Interviewer: This site on NusG, a transcription termination/antitermination protein from Bacillus subtilis, mixes exposed hydrophobic side chains with charges of both signs. How does a minibinder cover the greasy parts while accommodating the charges?

The target sequence is: MEKNWYVVHTYSGYENKVKANLEKRVESMGMQDKIFRVVVPEEEETDIKNGKKKVVKKKVFPGYVLVEIVMTDDSWYVVRNTPGVTGFVGSAGSGSKPTPLLPGEAETILKRMGMDERKTDIDFELKETVKVIDGPFANFTGSIEEIDYDKSKVKVFVNMFGRETPVELEFTQIDKL

The starting binder is: RPRLFRGPAGRRRHRIFRILSFLYYLNKKKGYTDEQIDGLSEADIDRMMNGYSDDEFEDIYDLFMNQ

Computed backbone of the complex, before any changes:
Amino acid sequence: MEKNWYVVHTYSGYENKVKANLEKRVESMGMQDKIFRVVVPEEEETDIKNGKKKVVKKKVFPGYVLVEIVMTDDSWYVVRNTPGVTGFVGSAGSGSKPTPLLPGEAETILKRMGMDERKTDIDFELKETVKVIDGPFANFTGSIEEIDYDKSKVKVFVNMFGRETPVELEFTQIDKL
Amino acid sequence: RPRLFRGPAGRRRHRIFRILSFLYYLNKKKGYTDEQIDGLSEADIDRMMNGYSDDEFEDIYDLFMNQ
Repeated sequence: MEKNWYVVHTYSGYENKVKANLEKRVESMGMQDKIFRVVVPEEEETDIKNGKKKVVKKKVFPGYVLVEIVMTDDSWYVVRNTPGVTGFVGSAGSGSKPTPLLPGEAETILKRMGMDERKTDIDFELKETVKVIDGPFANFTGSIEEIDYDKSKVKVFVNMFGRETPVELEFTQIDKL
Repeated sequence: RPRLFRGPAGRRRHRIFRILSFLYYLNKKKGYTDEQIDGLSEADIDRMMNGYSDDEFEDIYDLFMNQ
């Protein structure tokens, strides 16, 4: 089954309420295998007030919420009946099959807004040199051979005493130099 | 120069991304408030976007995409 990102319209000011209500409905209705993430796109601004640094979040798309779902009659119904939701964007008048965002488009929105779903810094690239920061290989360096975003794992050729050893590590065990 | 959208309106996936980019532009460059954004229907947004050339819309995408 394929997950896609969809855009949902809400009343302005209801975005966070819709997010909270939908998340509760996912739990209460057992929709964890159909409805995965609900994102209110915000961007961070750094501000200085009274000599203190302050991060301020501002909604980028007032009245709009992104949802990552497997589209079925059930998941569609749950989203549409969440209080504050007025409908899906791009529902060609039928009301049953809205158009999803393309995967690259959704990724761009999340990255630009600082709403990247990956909590570890998954901006590593193949052949990039990294330092191991945790585990038995800590403080060694190596190059990334493979990245598994689904399992949050990387295979790294770690340089140990002049020999490269392939090691499977988690994203949290490595860092950029 | 990349083509942004040249086909029939049946390619709705580009349209949705274009809508979001345009809403961001209205907020950041045209001073639209949250309430003004909420007051725009999808049809209103389409009409407004039709008033922009492909070159102008490239700048709108760059604002959204740009660091």

Designer: We can compare each variant with the template, meaning the best design so far. Every structure and every effect on binding here is a computed prediction, not a measurement.

Interviewer: Take binder Phe17 to Lys, Leu20 to Glu and Lys28 to Gln, all in helix 1. On the target, the phenylalanine touches Glu105 and Ile109, the leucine touches Val7 and Phe61, and the lysine pairs with Glu43 and Glu45. Is stronger binding predicted?

Designer: No, it appears far weaker, with no reliable pose. Putting charges against hydrophobic surface and removing salt bridges could both hurt, but the swaps cannot be judged separately.

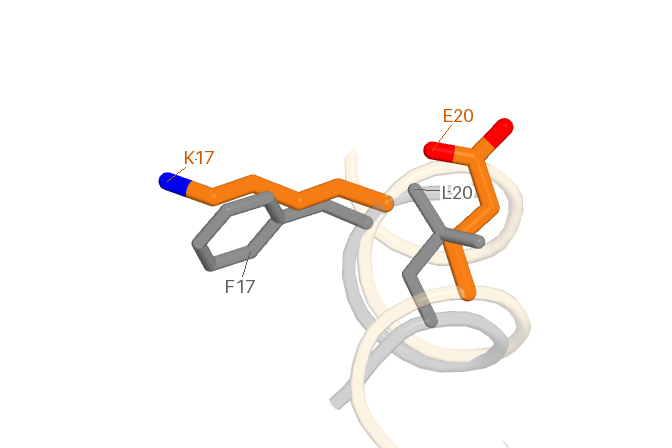
Binder Phe17 to Lys and Leu20 to Glu are overlaid, old side chains gray and new ones orange, with no target residue (blue in close-ups) near enough to draw. Each close-up shows one of several predicted models, with close polar atoms joined by dashes; a bond that most other predictions lack is treated as absent in the text.

Interviewer: Binder Tyr24, in helix 1, hydrogen-bonds to target Glu43 and Arg112 and rests on Val60. What does Tyr24 to Phe do?

Designer: Predicted affinity holds steady. The ring lies against target Val60 and Arg112, and binder His14 gains a hydrogen bond to target Glu105. The hydroxyl seems dispensable.

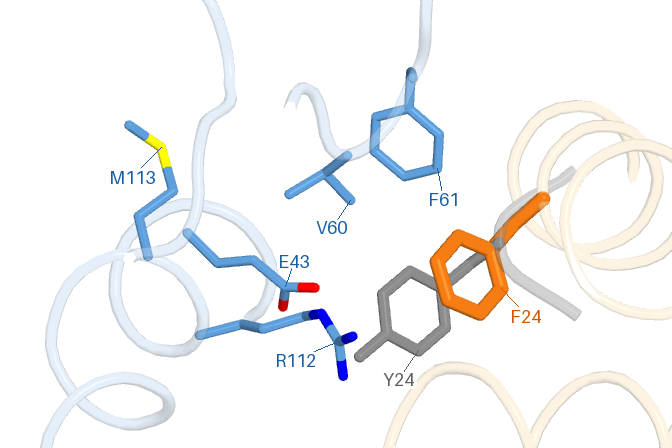
Binder Tyr24 to Phe is shown with target Glu43, Val60 and Arg112.

Interviewer: Would Arg13 to Leu be preferred? This helix 1 arginine leans on target Leu102.

Designer: No, the template is predicted to bind far better. The variant has no dependable placement, and the original contact doesn't explain so large a loss.

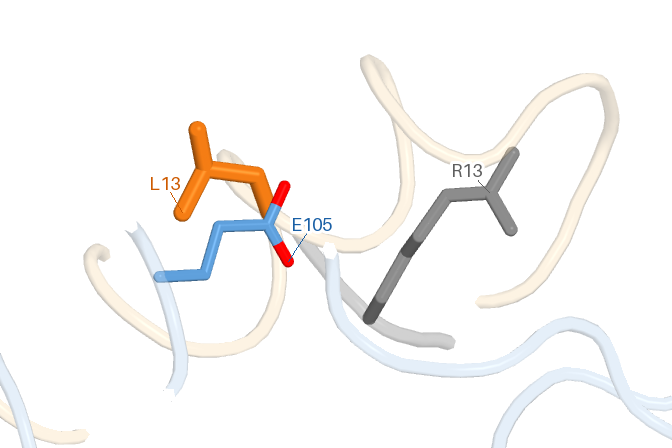
Binder Arg13 to Leu is overlaid near target Glu105.

Interviewer: In helix 1, Ile16 nestles among target Val7, Val89, Thr99 and Leu101, Phe17 meets target Ile109, and Leu23 meets target Tyr64. Do Ile16 to Val, Phe17 to Tyr and Leu23 to Phe together strengthen binding?

Designer: No, modelled binding is far weaker, and the pose is uncertain. Even conservative swaps may spoil a close fit when combined.

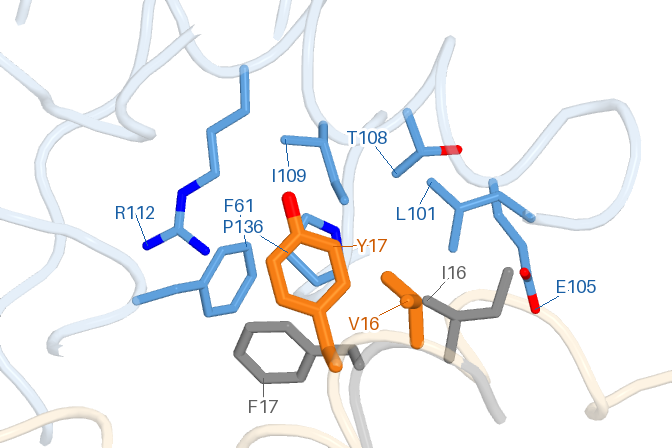
Binder Phe17 to Tyr and Ile16 to Val are overlaid near target Phe61, Leu101 and Ile109.

Interviewer: What about Ile16 to His alone, in that same cluster around target Val7 and Val89?

Designer: Predicted affinity falls, and no convincing pose emerges. A flat, polar ring probably suits this mostly aliphatic patch less well than isoleucine.

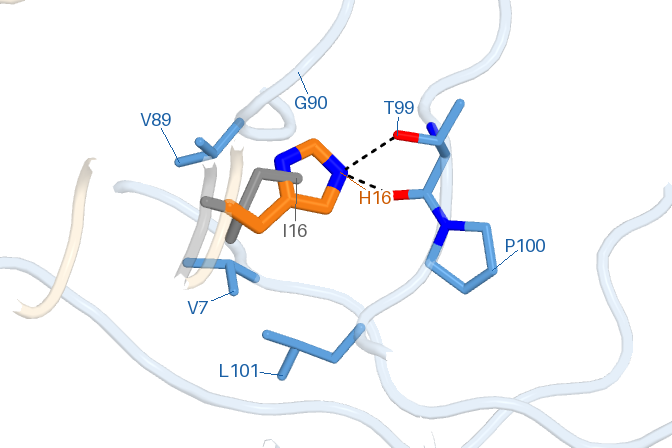
Binder Ile16 to His is shown with target Val7, Val89, Thr99 and Leu101.

Interviewer: Consider Leu20 to Gly, Ile37 to Arg and Glu42 to Trp. The leucine covers target Val7 and Phe61, the helix 2 isoleucine grazes target Pro62, and the helix 3 glutamate skims target Val89 and Gly90. Is this variant preferred?

Designer: No, neither design is predicted to bind better. The pose changes: the tryptophan covers target Val89, Gly90, Thr99 and Leu101, the arginine hydrogen-bonds to target His9, and the glycine backbone bonds to target Tyr64. These gains may offset the missing leucine.

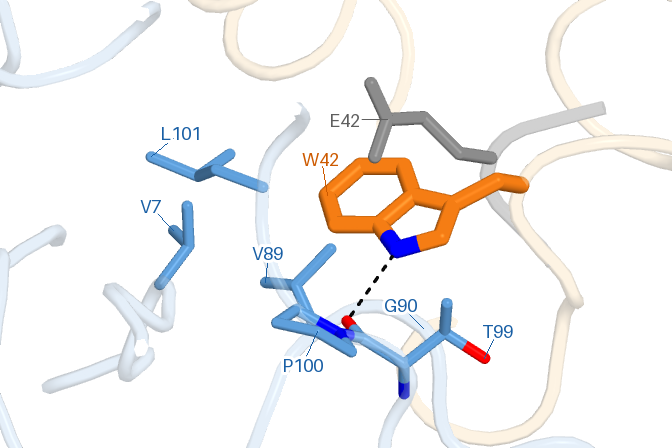
Binder Glu42 to Trp is overlaid near target Val89, Gly90, Thr99 and Leu101.

Interviewer: Binder Asp34, in helix 2, sits against target Pro62. Is Asp34 to Ile predicted to bind more strongly?

Designer: No, it appears to bind far more weakly, without a trustworthy pose. The position may need a polar or negative group, which the proline contact alone wouldn't suggest.

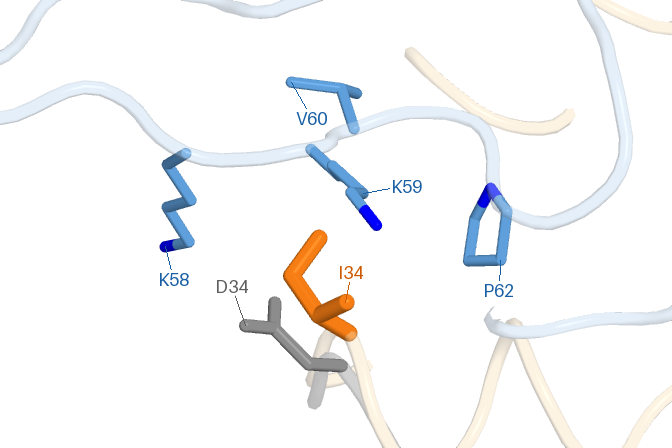
Binder Asp34 to Ile is overlaid near target Lys58 and Pro62.

Interviewer: How do Arg13 to His, Phe17 to Tyr and Asn27 to Glu fare together? In helix 1, the arginine meets target Leu102, the phenylalanine meets target Glu105 and Ile109, and the asparagine just reaches target Lys58.

Designer: Predicted affinity is about unchanged, in a different pose. The tyrosine lies on target Phe61 and Ile109, while the other two make no consistent contact. So binder Arg13 can be replaced in at least one setting.

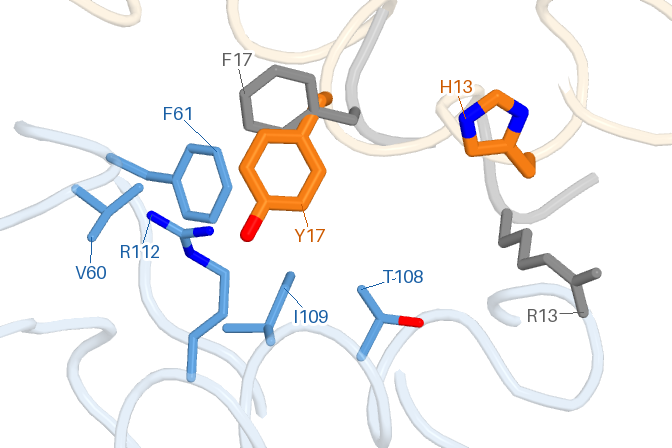
Binder Phe17 to Tyr and Arg13 to His are overlaid near target Phe61 and Ile109.

Interviewer: Back beside target Pro62, would binder Asp34 to Ser be preferred?

Designer: No, the template is expected to bind better, and the variant's placement is unresolved. Since serine and isoleucine both lose, I infer that the carboxylate matters, beyond simple polarity.

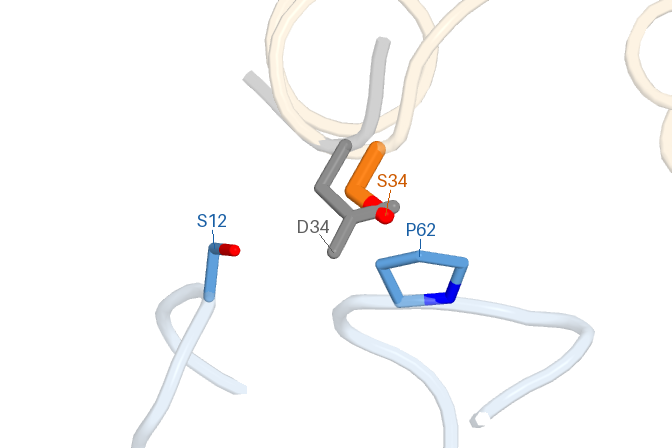
Binder Asp34 to Ser is shown with target Ser12 and Pro62.

Interviewer: Binder Lys28 forms salt bridges with target Glu43 and Glu45, close to the target's positive Lys58. Is Lys28 to Arg predicted to bind more strongly?

Designer: Yes, it appears to, and it becomes the template. Arginine keeps the bridge to target Glu43 but not Glu45, lies along Lys58 and hydrogen-bonds to the Lys59 backbone. Its broad guanidinium group probably helps it engage an acid and a backbone at once.

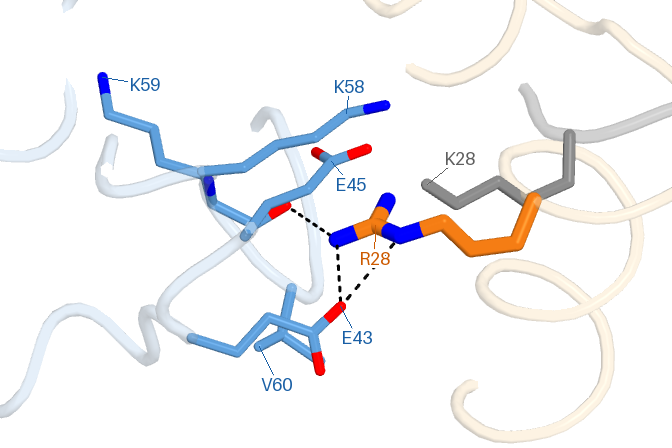
Binder Lys28 to Arg is shown with target Glu43, Glu45, Lys58 and Lys59.

Interviewer: Binder Ile45, in helix 3, only brushes target Tyr64. Describe the effect of Ile45 to His.

Designer: Predicted affinity falls. Histidine hydrogen-bonds to that tyrosine, but contacts shift elsewhere, and binder Asp38 loses its bond to target His9. The new bond may not repay the rearrangement.

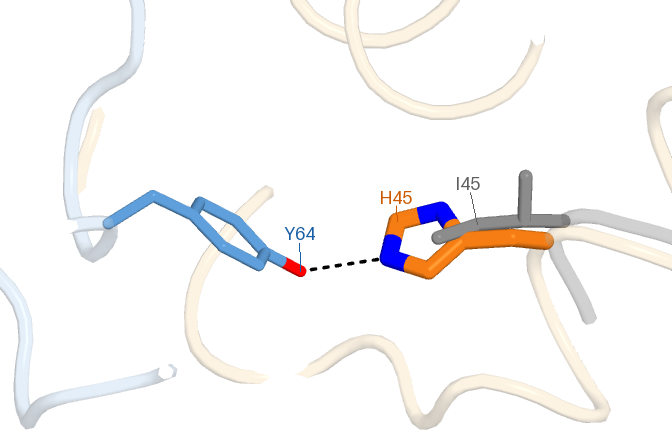
Binder Ile45 to His is shown with target Tyr64.

Interviewer: Now combine Leu23 to Ala, Tyr24 to Phe and, in helix 2, Asp38 to Ala. On the target, the leucine touches Tyr64, the tyrosine bonds to Glu43 and Arg112, and the aspartate bonds to His9 and the Ser12 backbone. Is this preferred?

Designer: Yes, it is predicted to bind better, and all three swaps carry forward. Binder Phe24 rests on target Val60, Phe61 and Arg112. Binder Ala38 touches target Ser12 and bonds through its backbone to His9. Binder Ala23 hardly reaches target Tyr64, which binder Leu20 now contacts. Smaller, less polar groups may allow closer seating, though no single swap earns the credit.

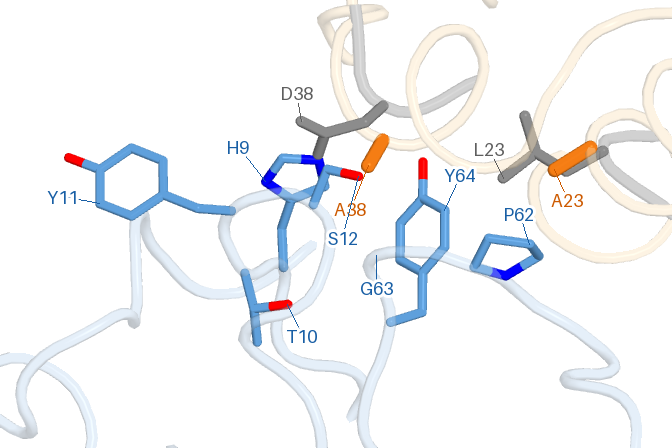
Binder Asp38 to Ala and Leu23 to Ala are shown with target His9, Ser12 and Tyr64.

Interviewer: Binder Ile37 now presses on target Pro62. Does Ile37 to Val strengthen predicted binding?

Designer: Yes, and this is the new template. Valine keeps the proline contact, binder Asn27 joins it, and binder Asp34 gains a salt bridge to target Lys58. Trimming one carbon plausibly lets the neighbours settle against this loop.

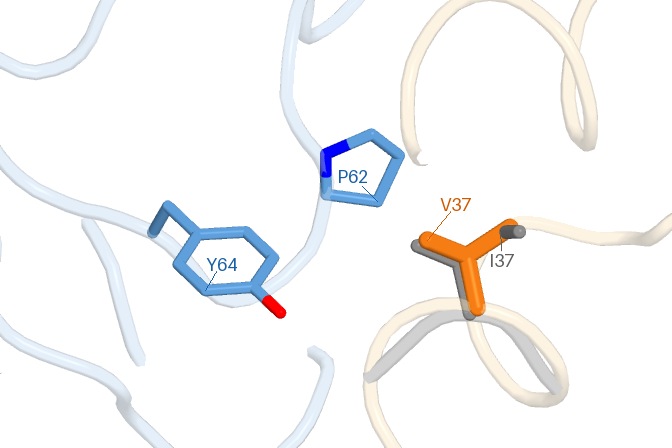
Binder Ile37 to Val is shown with target Pro62 and Tyr64.

Interviewer: In helix 4, binder Phe64 lies against target Phe61, Ile109 and Arg112. What follows from Phe64 to Val?

Designer: Computed affinity drops. A backbone hydrogen bond to target Arg112 survives, but the side-chain packing goes. Valine is probably too short to span that patch.

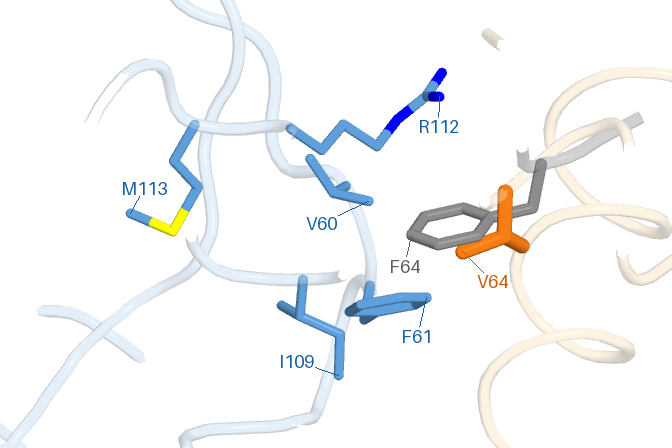
Binder Phe64 to Val is shown with target Phe61, Ile109 and Arg112.

Interviewer: Would Asp34 to Tyr, Leu40 to Gln and Phe64 to Glu be preferred? The aspartate meets target Lys58 and Pro62, the loop leucine grazes target His9 and Tyr64, and the phenylalanine covers the patch just described.

Designer: No, the prediction favors the template. Tyrosine contacts target Lys59 and Pro62 but gives up the salt bridge, glutamine stays marginal, and glutamate keeps only the backbone bond. Losing either the bridge or the aromatic packing could be responsible.

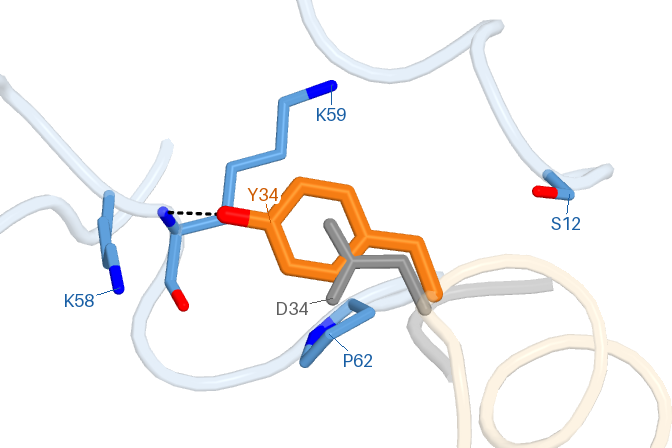
Binder Asp34 to Tyr is shown with target Lys58, Lys59 and Pro62.

Interviewer: Binder His14, in helix 1, touches target Leu102 and hydrogen-bonds to Glu105. Is His14 to Arg predicted to bind more strongly?

Designer: No, it probably binds more weakly, though that call is uncertain. Arginine makes a salt bridge with target Glu105, but binder Asp34 loses its own bridge and binder Val37 leaves target Pro62. The local gain may cost the fit elsewhere.

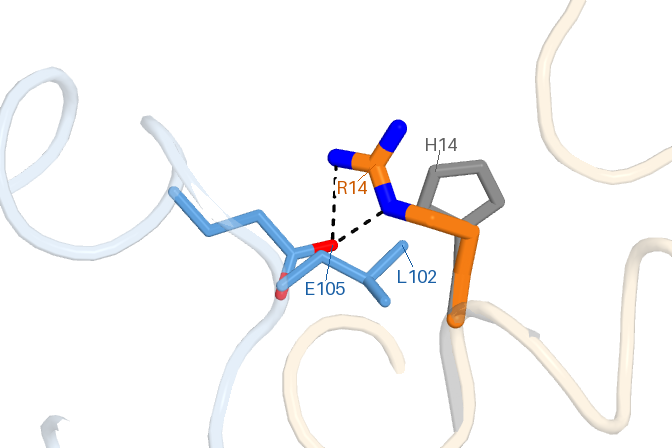
Binder His14 to Arg is shown with target Leu102 and Glu105.

Interviewer: Binder Ser21, also in helix 1, makes glancing contact with target Phe61. How does Ser21 to Leu change things?

Designer: Predicted affinity rises, and the swap is kept. Leucine itself scarcely meets the target, but binder Leu20 gains contact with target Leu101, and binder Ala23 with target Tyr64. The benefit looks indirect, perhaps reflecting leucine's greater preference for helices.

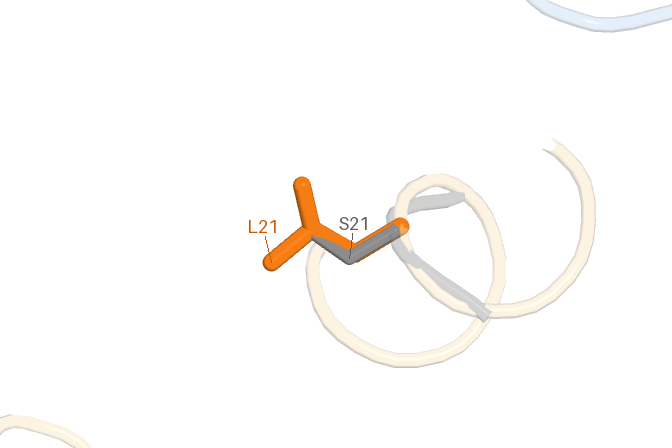
Binder Ser21 to Leu is shown, with no target residue near enough to draw.

Interviewer: Binder Asn50, in helix 3, has no lasting target contact. Would Asn50 to Glu be preferred?

Designer: No, neither is expected to bind better. Glutamate also stays clear of the target, which likely explains the tie.

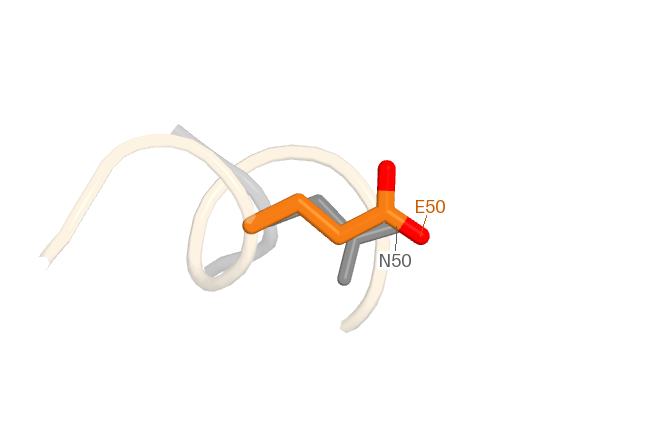
Binder Asn50 to Glu is shown, with no target residue within drawing range.

Interviewer: Which design comes out best overall?

Designer: The one carrying Ser21 to Leu, Leu23 to Ala, Tyr24 to Phe, Lys28 to Arg, Ile37 to Val and Asp38 to Ala. It is predicted to bind far better than the start, with a confidently modelled interface.

Its sequence is: RPRLFRGPAGRRRHRIFRILLFAFYLNRKKGYTDEQVAGLSEADIDRMMNGYSDDEFEDIYDLFMNQ

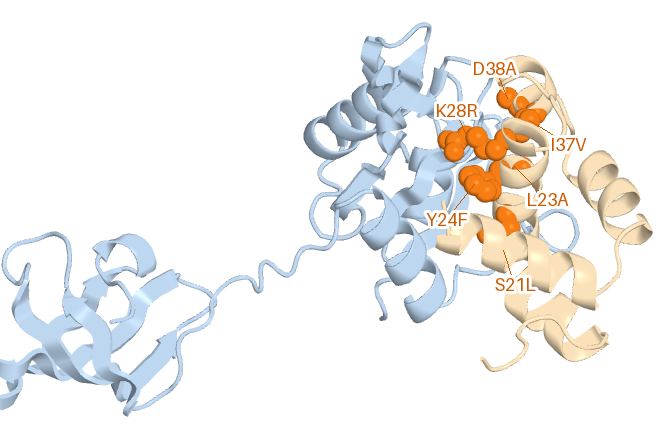
The final complex has the target pale blue, the binder pale orange and the changed side chains as orange spheres.

Interviewer: So what does this target want from a binder?

Designer: The predictions favor a hydrophobic centre. Aliphatic binder residues Ile16, Ile19 and Leu20 cover the patch formed by target Val7, Val89 and Leu101. Aromatic binder residues Phe17, Phe24 and Phe64 cover the region around target Phe61, Ile109 and Arg112.

At the rim, they favor binder Arg28 reaching target Glu43 and the Lys59 backbone, with binder Asp34 and a compact Val37 beside target Pro62. Binder Arg13 is the safer choice beside target Leu102, and His14 probably is beside target Glu105. Leucine at binder position 21 seems to give indirect support, while alanines at 23 and 38 are supported only as a set with Phe24.

They argue against polar or charged groups in the hydrophobic centre, shrinking binder Phe64 or replacing binder Asp34. An added hydrogen bond or salt bridge is no assurance of better predicted binding when contacts elsewhere are lost.